Q: The target is a glutaredoxin-like domain (DUF836).

Target sequence: MGGMTPLPRMSRKAQAPGRRRPPEERLVTLIGKPGCHLCDDARRIVADVCGRTGAAWEEKDITRDAELHRRYWEQIPVVLVDGEQHDFWRVDAERLRRALGA

Starting binder sequence: SMLRRLVRLVKADVKMLYRIYGKKDPGRFKKELYYDLLEIKKVLKKEAPKYIKKAKSVIMKIRDANSSEEALKIMNNFLKELQ

Here is the predicted structure of the unmutated complex.
């Protein structure tokens, strides 16, 4: 959701470059669990994209957090960008790079 | 019933999604099936809660499916069971 969806006519003016943050100011969160092959695949993609773009990233484990488990267990691995859900299950490196503004 | 009508709508939706994404974007196809299953779960809670566990299992099988064809078969088998 991000709250950044522009209205059709007004969005042309609201598309100023200053609304995009550089990748090094962004945070990618990978939500998964141990022993999950899809999570291992997603980790490799997230680490590579963040390493190349300068974005920070972190990993969270649903087996250690009941709220994360309740919210995300059907969708893991889940990738968030600045707290908003970007993708789940299989993550596309190019889509993630674009979401980071790179 | 609401469930019967929803199953008919979802069957049509699944055919359309497979036509659009089946070959060119299997990952997208599977994610769209997941969203259809969320709608089915909402109705199952009201009309047939005994199927909730099966719906959750179907979601996991679709996540783990290695092709659109496999995911389609899993989904269609479940929809047939709900009829």
């Amino acid at each position: 959701m991000g709250g950044m969806t522009p209205l059709p006519r007004m969005s042309r003016k609201a598309q100023a470059p200053g609304r995009r943050r550089p990748p090094e100011e962004r945070l990618v969160t990978l939500i998964g669990k141990p022993g999950c092959h899809l999570c291992d695949d997603a980790r490799r993609i997230v680490a590579d994209v963040c390493g190349r773009t300068g974005a920070a990233w972190e990993e969270k484990d649903i087996t250690r957090d009941a709220e994360l488990h309740r919210r995300y267990w059907e969708q893991i691995p889940v990738v968030l960008v600045d707290g908003e859900q970007h993708d789940f299950w299989r993550v596309d490196a190019e889509r993630l790079r674009r979401a980071l503004g790179a | 019933s609401m469930l019967r009508r929803l199953v008919r709508l979802v069957k049509a939706d699944v055919k359309m999604l497979y036509r659009i994404y089946g070959k060119k974007d299997p990952g997208r196809f599977k994610k769209e099936l997941y969203y259809d299953l969320l709608e089915i779960k909402k109705v199952l809670k009201k009309e047939a809660p005994k199927y909730i566990k099966k719906a959750k299992s179907v979601i996991m099988k679709i996540r783990d499916a290695n092709s659109s064809e496999e995911a389609l078969k899993i989904m269609n088998n479940f929809l047939k069971e709900l009829q």

A: Every structure and every effect on binding described here comes from computational prediction, not measurement.

Q: The first trial makes the binder mutations Tyr34Leu, Ile59Val and Asp64Phe. How does it fare?

A: It ranks lower than the starting design, which remains the current lead. Originally, Tyr34 on the binder's second helix rests against target Gln75, Phe88 and Trp89. On the third helix, Ile59 meets target Glu74 and Asp64 grazes target Leu38. The variant cannot be placed reliably on the target, so its contacts are unknown, and no single mutation can take the blame.

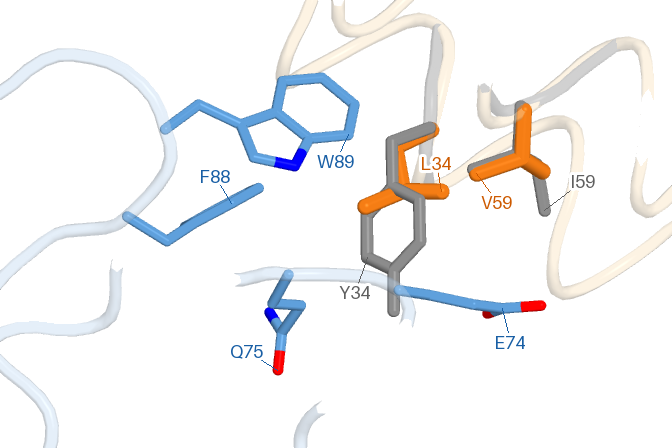
Tyr34Leu and Ile59Val are overlaid on the earlier pose, with old side chains gray, new ones orange, and target Glu74, Gln75, Phe88 and Trp89 blue. These views use one predicted model apiece and draw its polar contacts as dashes; some don't hold up in repeat predictions, and the text doesn't count them.

Q: What about Tyr34His alone?

A: This is predicted to diminish binding greatly. Tyrosine's packing against target Gln75, Phe88 and Trp89 gives way to an uncertain binding arrangement. Histidine is aromatic, but smaller and more polar, so it probably covers the target's rings less well.

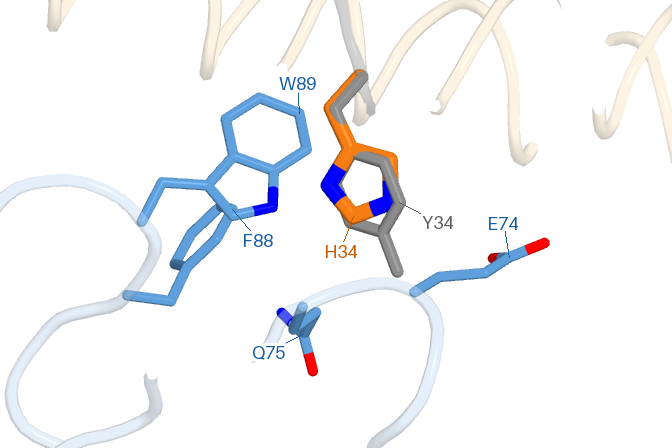
Tyr34His is overlaid on the earlier pose beside target Glu74, Gln75, Phe88 and Trp89.

Q: And Lys31Phe, Lys56Met and Met60Glu together?

A: The modelled interaction gets much weaker, with no dependable pose. In the current lead, binder Lys31 forms a salt bridge with target Asp87, lies along Phe88 and hydrogen-bonds to the backbone of Arg90. Phenylalanine can make neither polar interaction. Binder Met60 leans on target Glu74, which Lys56 only brushes, so a glutamate at 60 might also bring charge repulsion. The trial cannot separate these effects.

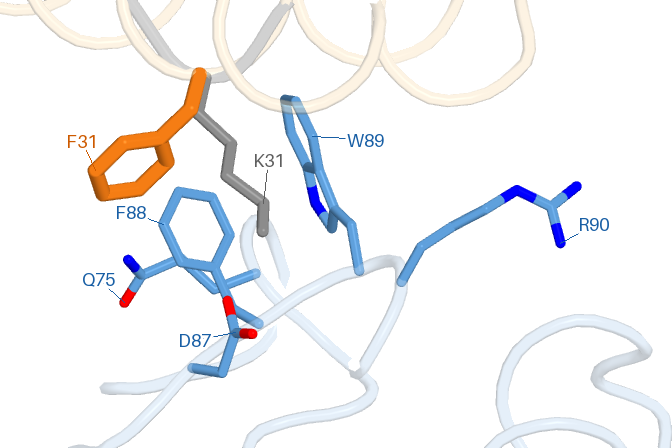
Lys31Phe is overlaid on the earlier pose among target Gln75, Asp87, Phe88, Trp89 and Arg90.

Q: What does Met60Phe do?

A: It is predicted to boost binding, and the variant becomes the current lead. Methionine packs against target Glu74, while phenylalanine also reaches Trp73 on the same target helix, plausibly because a broad ring suits tryptophan's flat surface. The binder shifts as well, bringing its Asp13 into a salt bridge with target Arg9 and its Ile59 against target Trp89.

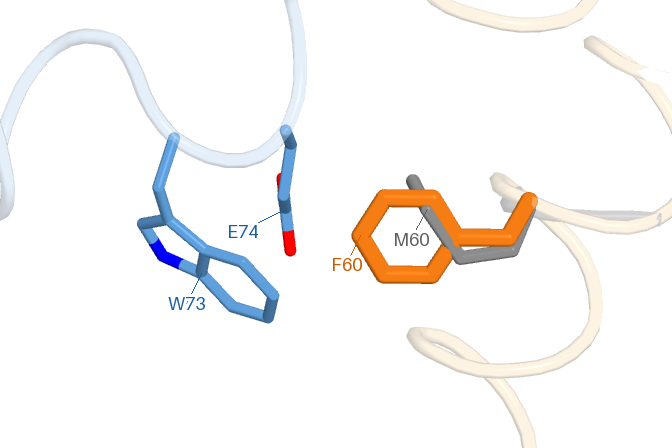
Met60Phe appears with target Trp73 and Glu74, the old binder overlaid on the new pose.

Q: How do Tyr34Phe, Leu38Gln and Asp64Glu compare with that?

A: They rank about level and are not kept. Binder Phe34 retains tyrosine's partners and adds target Glu74, suggesting that the hydroxyl is dispensable. Binder Gln38 hydrogen-bonds to that glutamate, which leucine hardly reaches. Binder Glu64 just grazes the target's own Leu38, while binder Ile59 loses target Trp89. Gains and losses may cancel.

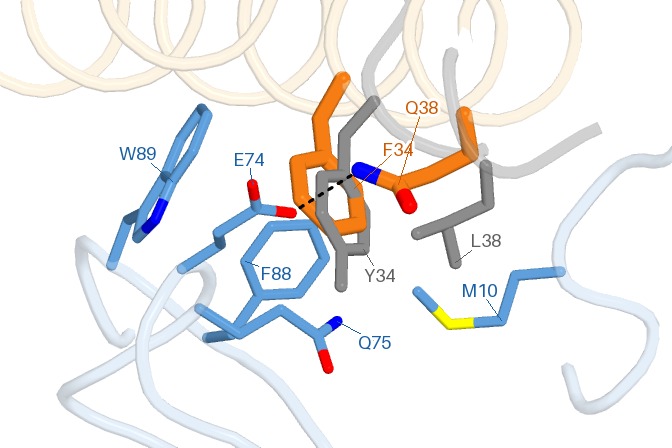
Tyr34Phe and Leu38Gln are shown with target Met10, Glu74, Gln75, Phe88 and Trp89.

Q: What happens with Ile59Met?

A: The mutation is predicted to destabilize the complex. Both side chains sit against target Glu74 and Trp89, so the contacts do not explain the drop. Branched isoleucine may hold its shape there better than flexible methionine.

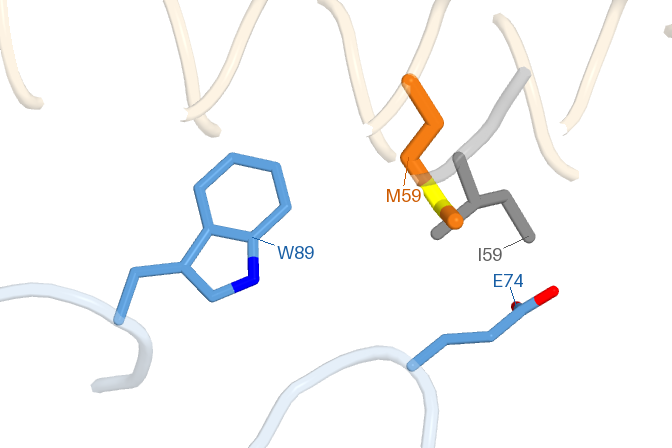
Ile59Met is shown beside target Glu74 and Trp89.

Q: What comes of Tyr34Asn, Glu39Lys and Ile59Leu?

A: That variant ranks far lower, and its placement is unresolved. Beforehand, binder Glu39 only skims target Pro8, whereas Tyr34 and Ile59 both meet target Trp89. Trading the ring at 34 for a small polar amide is a likely cause, given the histidine result, though the other mutations may contribute.

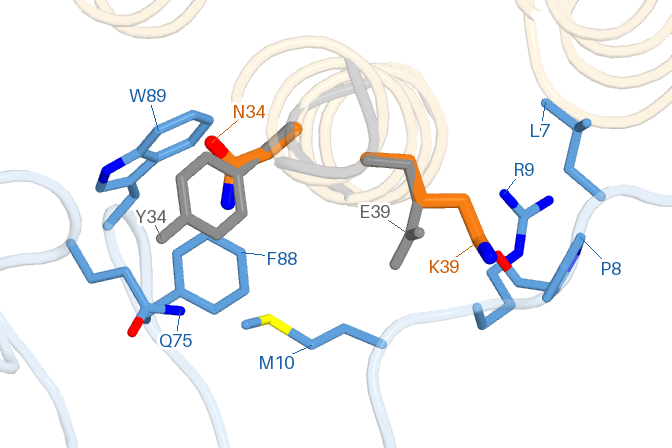
Glu39Lys and Tyr34Asn are overlaid on the earlier pose with target Leu7, Pro8, Arg9, Met10, Gln75, Phe88 and Trp89.

Q: And the combination of Leu9Arg, Glu39Asp and Lys41His?

A: It is predicted to diminish binding sharply. None of the new residues holds a lasting target contact. Binder Leu9, on the first helix, and Glu39 have only glancing contacts to lose, but Lys41 gives up a salt bridge with target Glu74. Histidine is shorter and mostly uncharged, making it the main suspect. The pose also moves: binder Tyr34 gains a hydrogen bond to target Glu74, while Asp13 and Ile59 part from target Arg9 and Trp89, respectively.

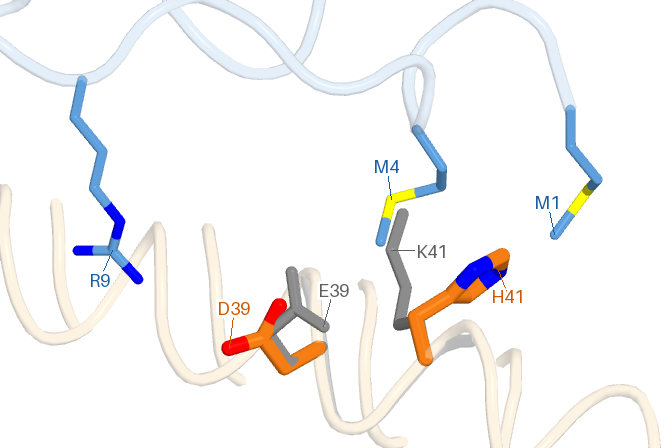
Glu39Asp and Lys41His appear with target Met1, Met4 and Arg9, the old binder overlaid on the new pose.

Q: How does Leu6Phe do?

A: Predicted binding is essentially unchanged, so leucine stays. On the binder's first helix, Leu6 brushes target Leu7, and phenylalanine finds no consistent partner. Binder Ile59 loses target Trp89 without evident cost. Position 6 seems too peripheral for a larger hydrophobic group to help.

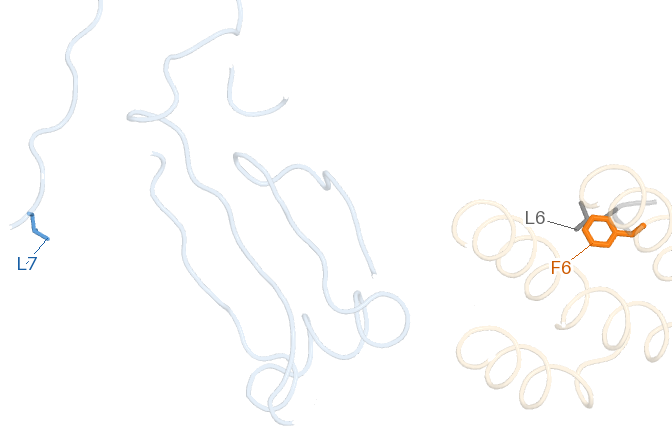
Leu6Phe is shown with target Leu7.

Q: What about Glu39Lys by itself?

A: It ranks about the same and is set aside. The faint contact with target Pro8 disappears, as does the salt bridge from binder Asp13 to target Arg9. Tolerance of this charge reversal suggests that the earlier drops involving position 39 owe more to the accompanying mutations.

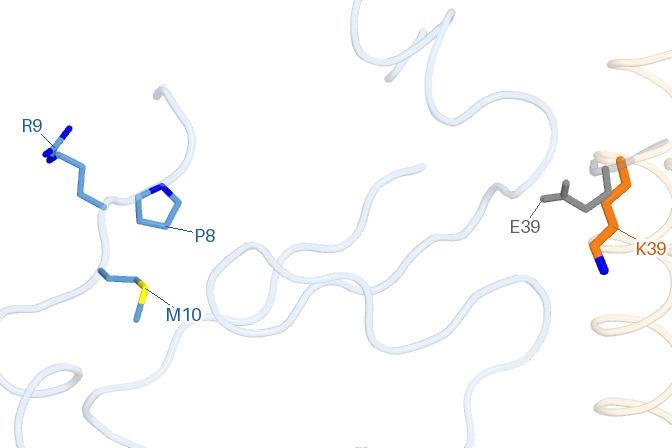
Glu39Lys is shown with target Pro8, Arg9 and Met10.

Q: And Tyr35Glu?

A: The modelled interaction gets weaker. Tyr35, on the binder's second helix, lies against target Met10, Arg12 and Phe88, whereas glutamate scarcely reaches Met10. Binder Ile59 also loses target Trp89. A smaller, charged side chain probably cannot replace the ring's packing surface.

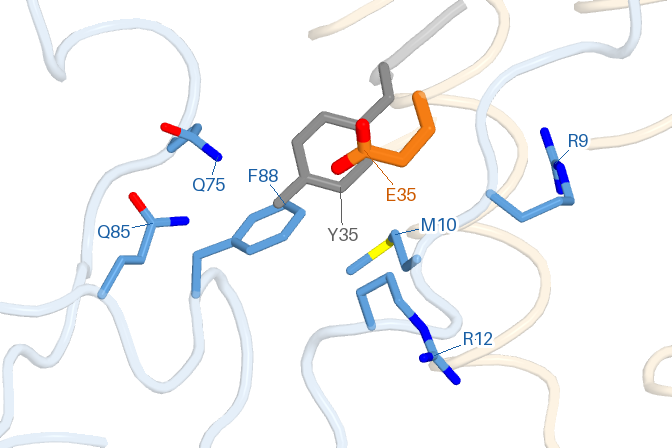
Tyr35Glu is shown among target Arg9, Met10, Arg12, Gln75, Gln85 and Phe88.

Q: Where does Phe60Tyr land?

A: It ranks lower than the current lead. Tyrosine keeps phenylalanine's contact with target Trp73 but loses the one with Glu74. Since the only chemical difference is a hydroxyl, that group may keep the ring from settling against both residues.

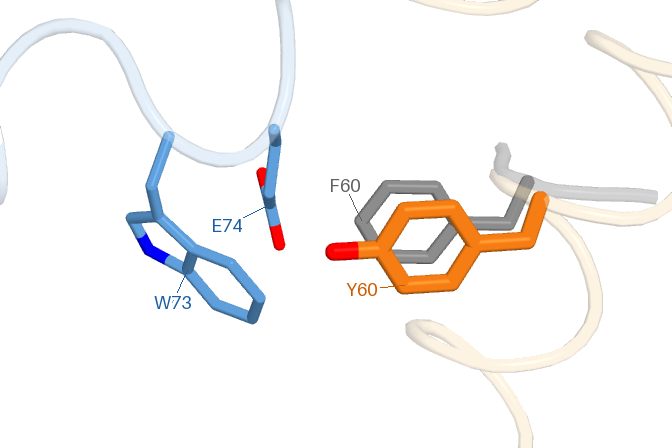
Phe60Tyr is shown beside target Trp73 and Glu74.

Q: What do Arg28Gln, Tyr34Phe and Leu38Gln do together?

A: They are predicted to stabilize the complex, and all three enter the current lead. Binder Phe34 again adds target Glu74 to its packing against Gln75, Phe88 and Trp89, and the amide of binder Gln38 again donates a hydrogen bond to that glutamate. Binder Tyr35 gains a hydrogen bond to target Gln85. Position 28 has no persistent target contact before or after, so it is unclear why this set outranks the similar one containing Asp64Glu. The credit belongs to the combination.

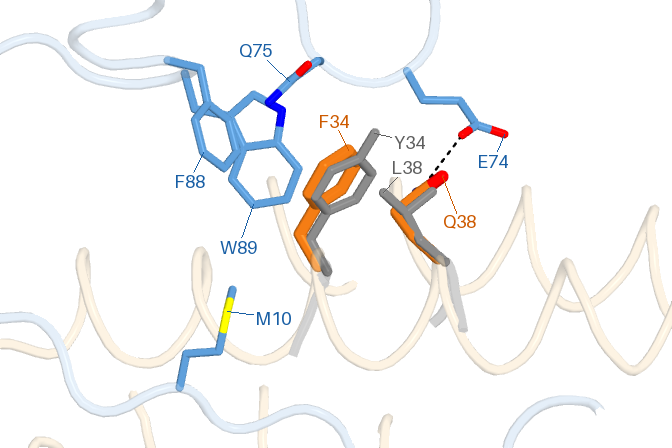
Tyr34Phe and Leu38Gln appear among target Met10, Glu74, Gln75, Phe88 and Trp89.

Q: What is the effect of Lys56Glu?

A: The modelled interaction gets stronger, and the current lead now carries Glu56. On the binder's third helix, lysine only skims target Glu74, while glutamate settles against target Trp73. That packing may help, but the charges do not explain the gain: Glu56 sits near the likewise negative target Glu74, and binder Glu32 loses a salt bridge with target Arg9.

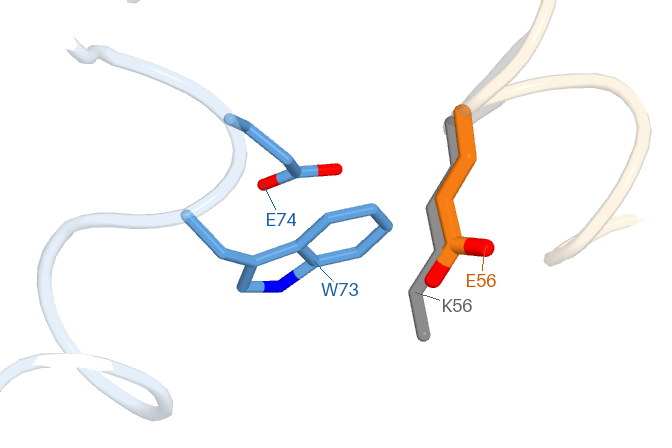
Lys56Glu is shown beside target Trp73 and Glu74.

Q: How about Phe34Lys?

A: This is predicted to destabilize the complex severely. Phenylalanine nestles among target Glu74, Gln75, Phe88 and Trp89, while the lysine variant has no trustworthy pose. A positive charge might look attractive near target Glu74, but the site appears to need a large, mostly nonpolar ring.

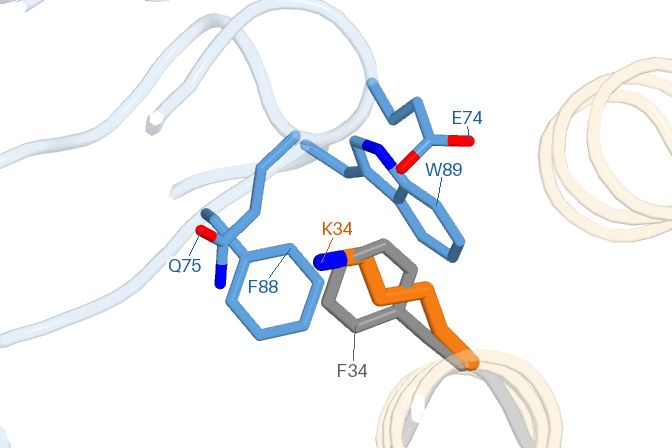
Phe34Lys is overlaid on the earlier pose with target Glu74, Gln75, Phe88 and Trp89.

Q: And Tyr35Phe?

A: The ranking holds about steady, and tyrosine is retained. In a shifted pose, phenylalanine loses the hydrogen bond to target Gln85, keeps Phe88 and picks up Met10. Set beside Tyr35Glu, this suggests that the ring matters more than its hydroxyl.

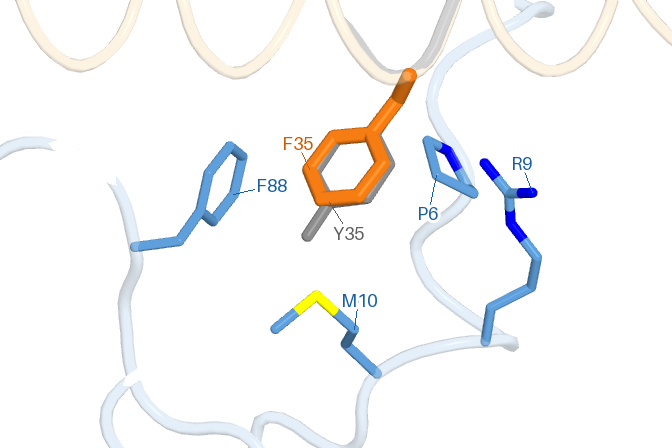
Tyr35Phe appears with target Pro6, Arg9, Met10 and Phe88, the old binder overlaid on the new pose.

Q: What follows from Gly27Asn, Phe60Met and Asp64Glu?

A: Predicted binding stays much the same, and none is carried forward. Binder Met60 only brushes target Trp73 and Glu74, where phenylalanine packs, and binder Tyr35 loses its hydrogen bond to target Gln85. At previously unengaged positions, Asn27 meets target Arg90 and Glu64 grazes target Leu38. Binder Lys30 and Ile62 also reach target Trp89, and binder Arg63 hydrogen-bonds to the backbone of target Ile76. These additions may offset the missing ring.

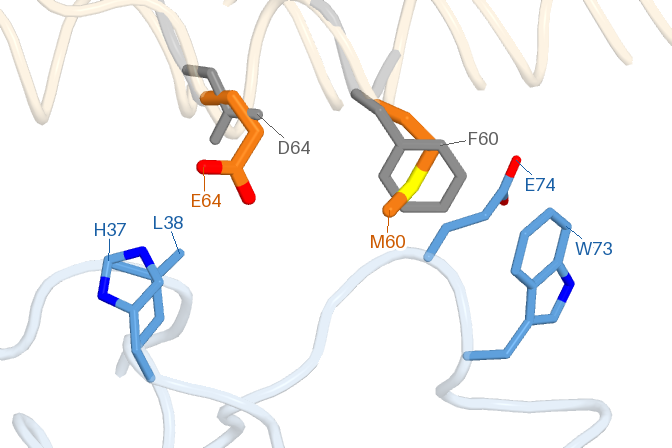
Phe60Met and Asp64Glu are shown with target His37, Leu38, Trp73 and Glu74.

Q: What does Gln38Lys change?

A: The modelled interaction is about as strong as before, so glutamine stays. Its hydrogen bond to target Glu74 becomes a salt bridge with lysine. The extra charge may add little because binder Lys41 already pairs with that glutamate.

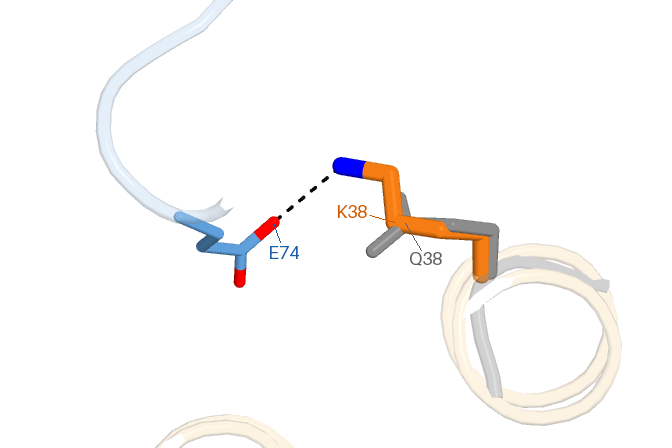
Gln38Lys appears with target Glu74, the old binder overlaid on the new pose.

Q: How does Ile59Tyr fare?

A: It ranks far lower. Isoleucine contacts target Glu74 and Trp89, but tyrosine keeps only Glu74. The binder shifts, its Tyr35 losing the hydrogen bond to target Gln85 and its Glu32 gaining a salt bridge with target Arg12. Other variants lose the Trp89 contact harmlessly, so the likelier problem is a bulky ring that fits poorly here.

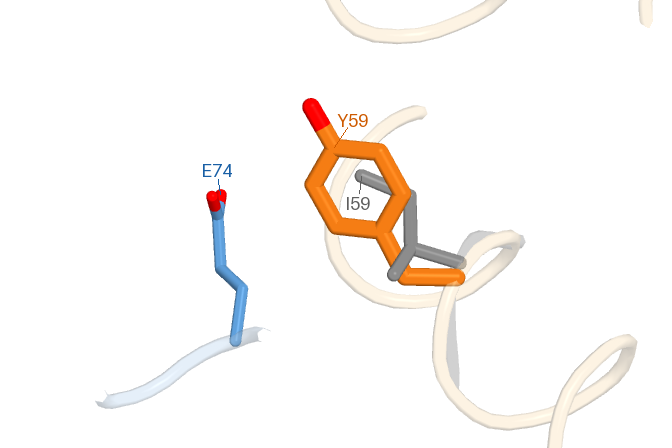
Ile59Tyr appears with target Glu74, the old binder overlaid on the new pose.

Q: Which design is best overall?

A: The one carrying Arg28Gln, Tyr34Phe, Leu38Gln, Lys56Glu and Met60Phe. It ranks far higher than the start, and its interface is predicted with confidence.

Final binder sequence: SMLRRLVRLVKADVKMLYRIYGKKDPGQFKKELFYDLQEIKKVLKKEAPKYIKKAESVIFKIRDANSSEEALKIMNNFLKELQ

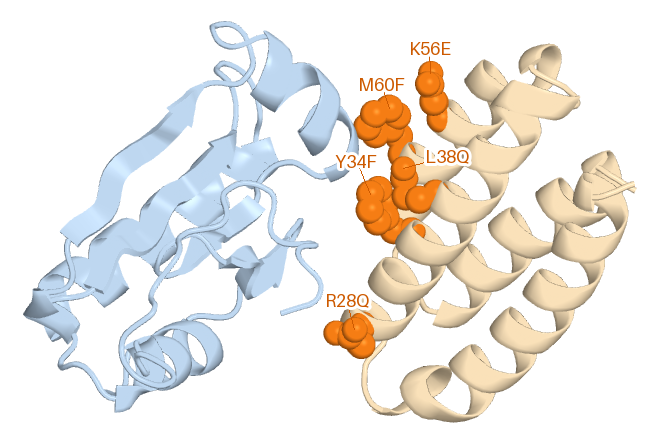
The whole final complex is shown with the target pale blue, the binder pale orange and side chains that differ from the start as orange spheres.

Q: So what does this target want from a binder?

A: The predictions favor nonpolar packing flanked by polar partners for the target's acidic residues, supplied by the binder's second and third helices. Binder position 34 suits phenylalanine or tyrosine against target Gln75, Phe88 and Trp89, and either ring serves at 35, beside target Phe88. Position 59 prefers compact, branched isoleucine. At 60, phenylalanine against target Trp73 and Glu74 does best in single comparisons, although methionine keeps pace alongside other mutations. Glutamate outranks lysine at 56, next to target Trp73, despite the nearby negative charge.

Around that core, binder Lys31 pairs with target Asp87 and binder Lys41 with target Glu74, which also accepts glutamine or lysine from binder position 38. Lys31 and Lys41 look worth preserving, though each is replaced only in combination. Binder Arg63 rests on target Leu38 and Trp89, but is never varied.

The predictions argue against small polar or charged residues at 34, glutamate at 35, methionine or especially tyrosine at 59, and tyrosine at 60. The single mutations at the binder's peripheral positions 6 and 39 make little difference.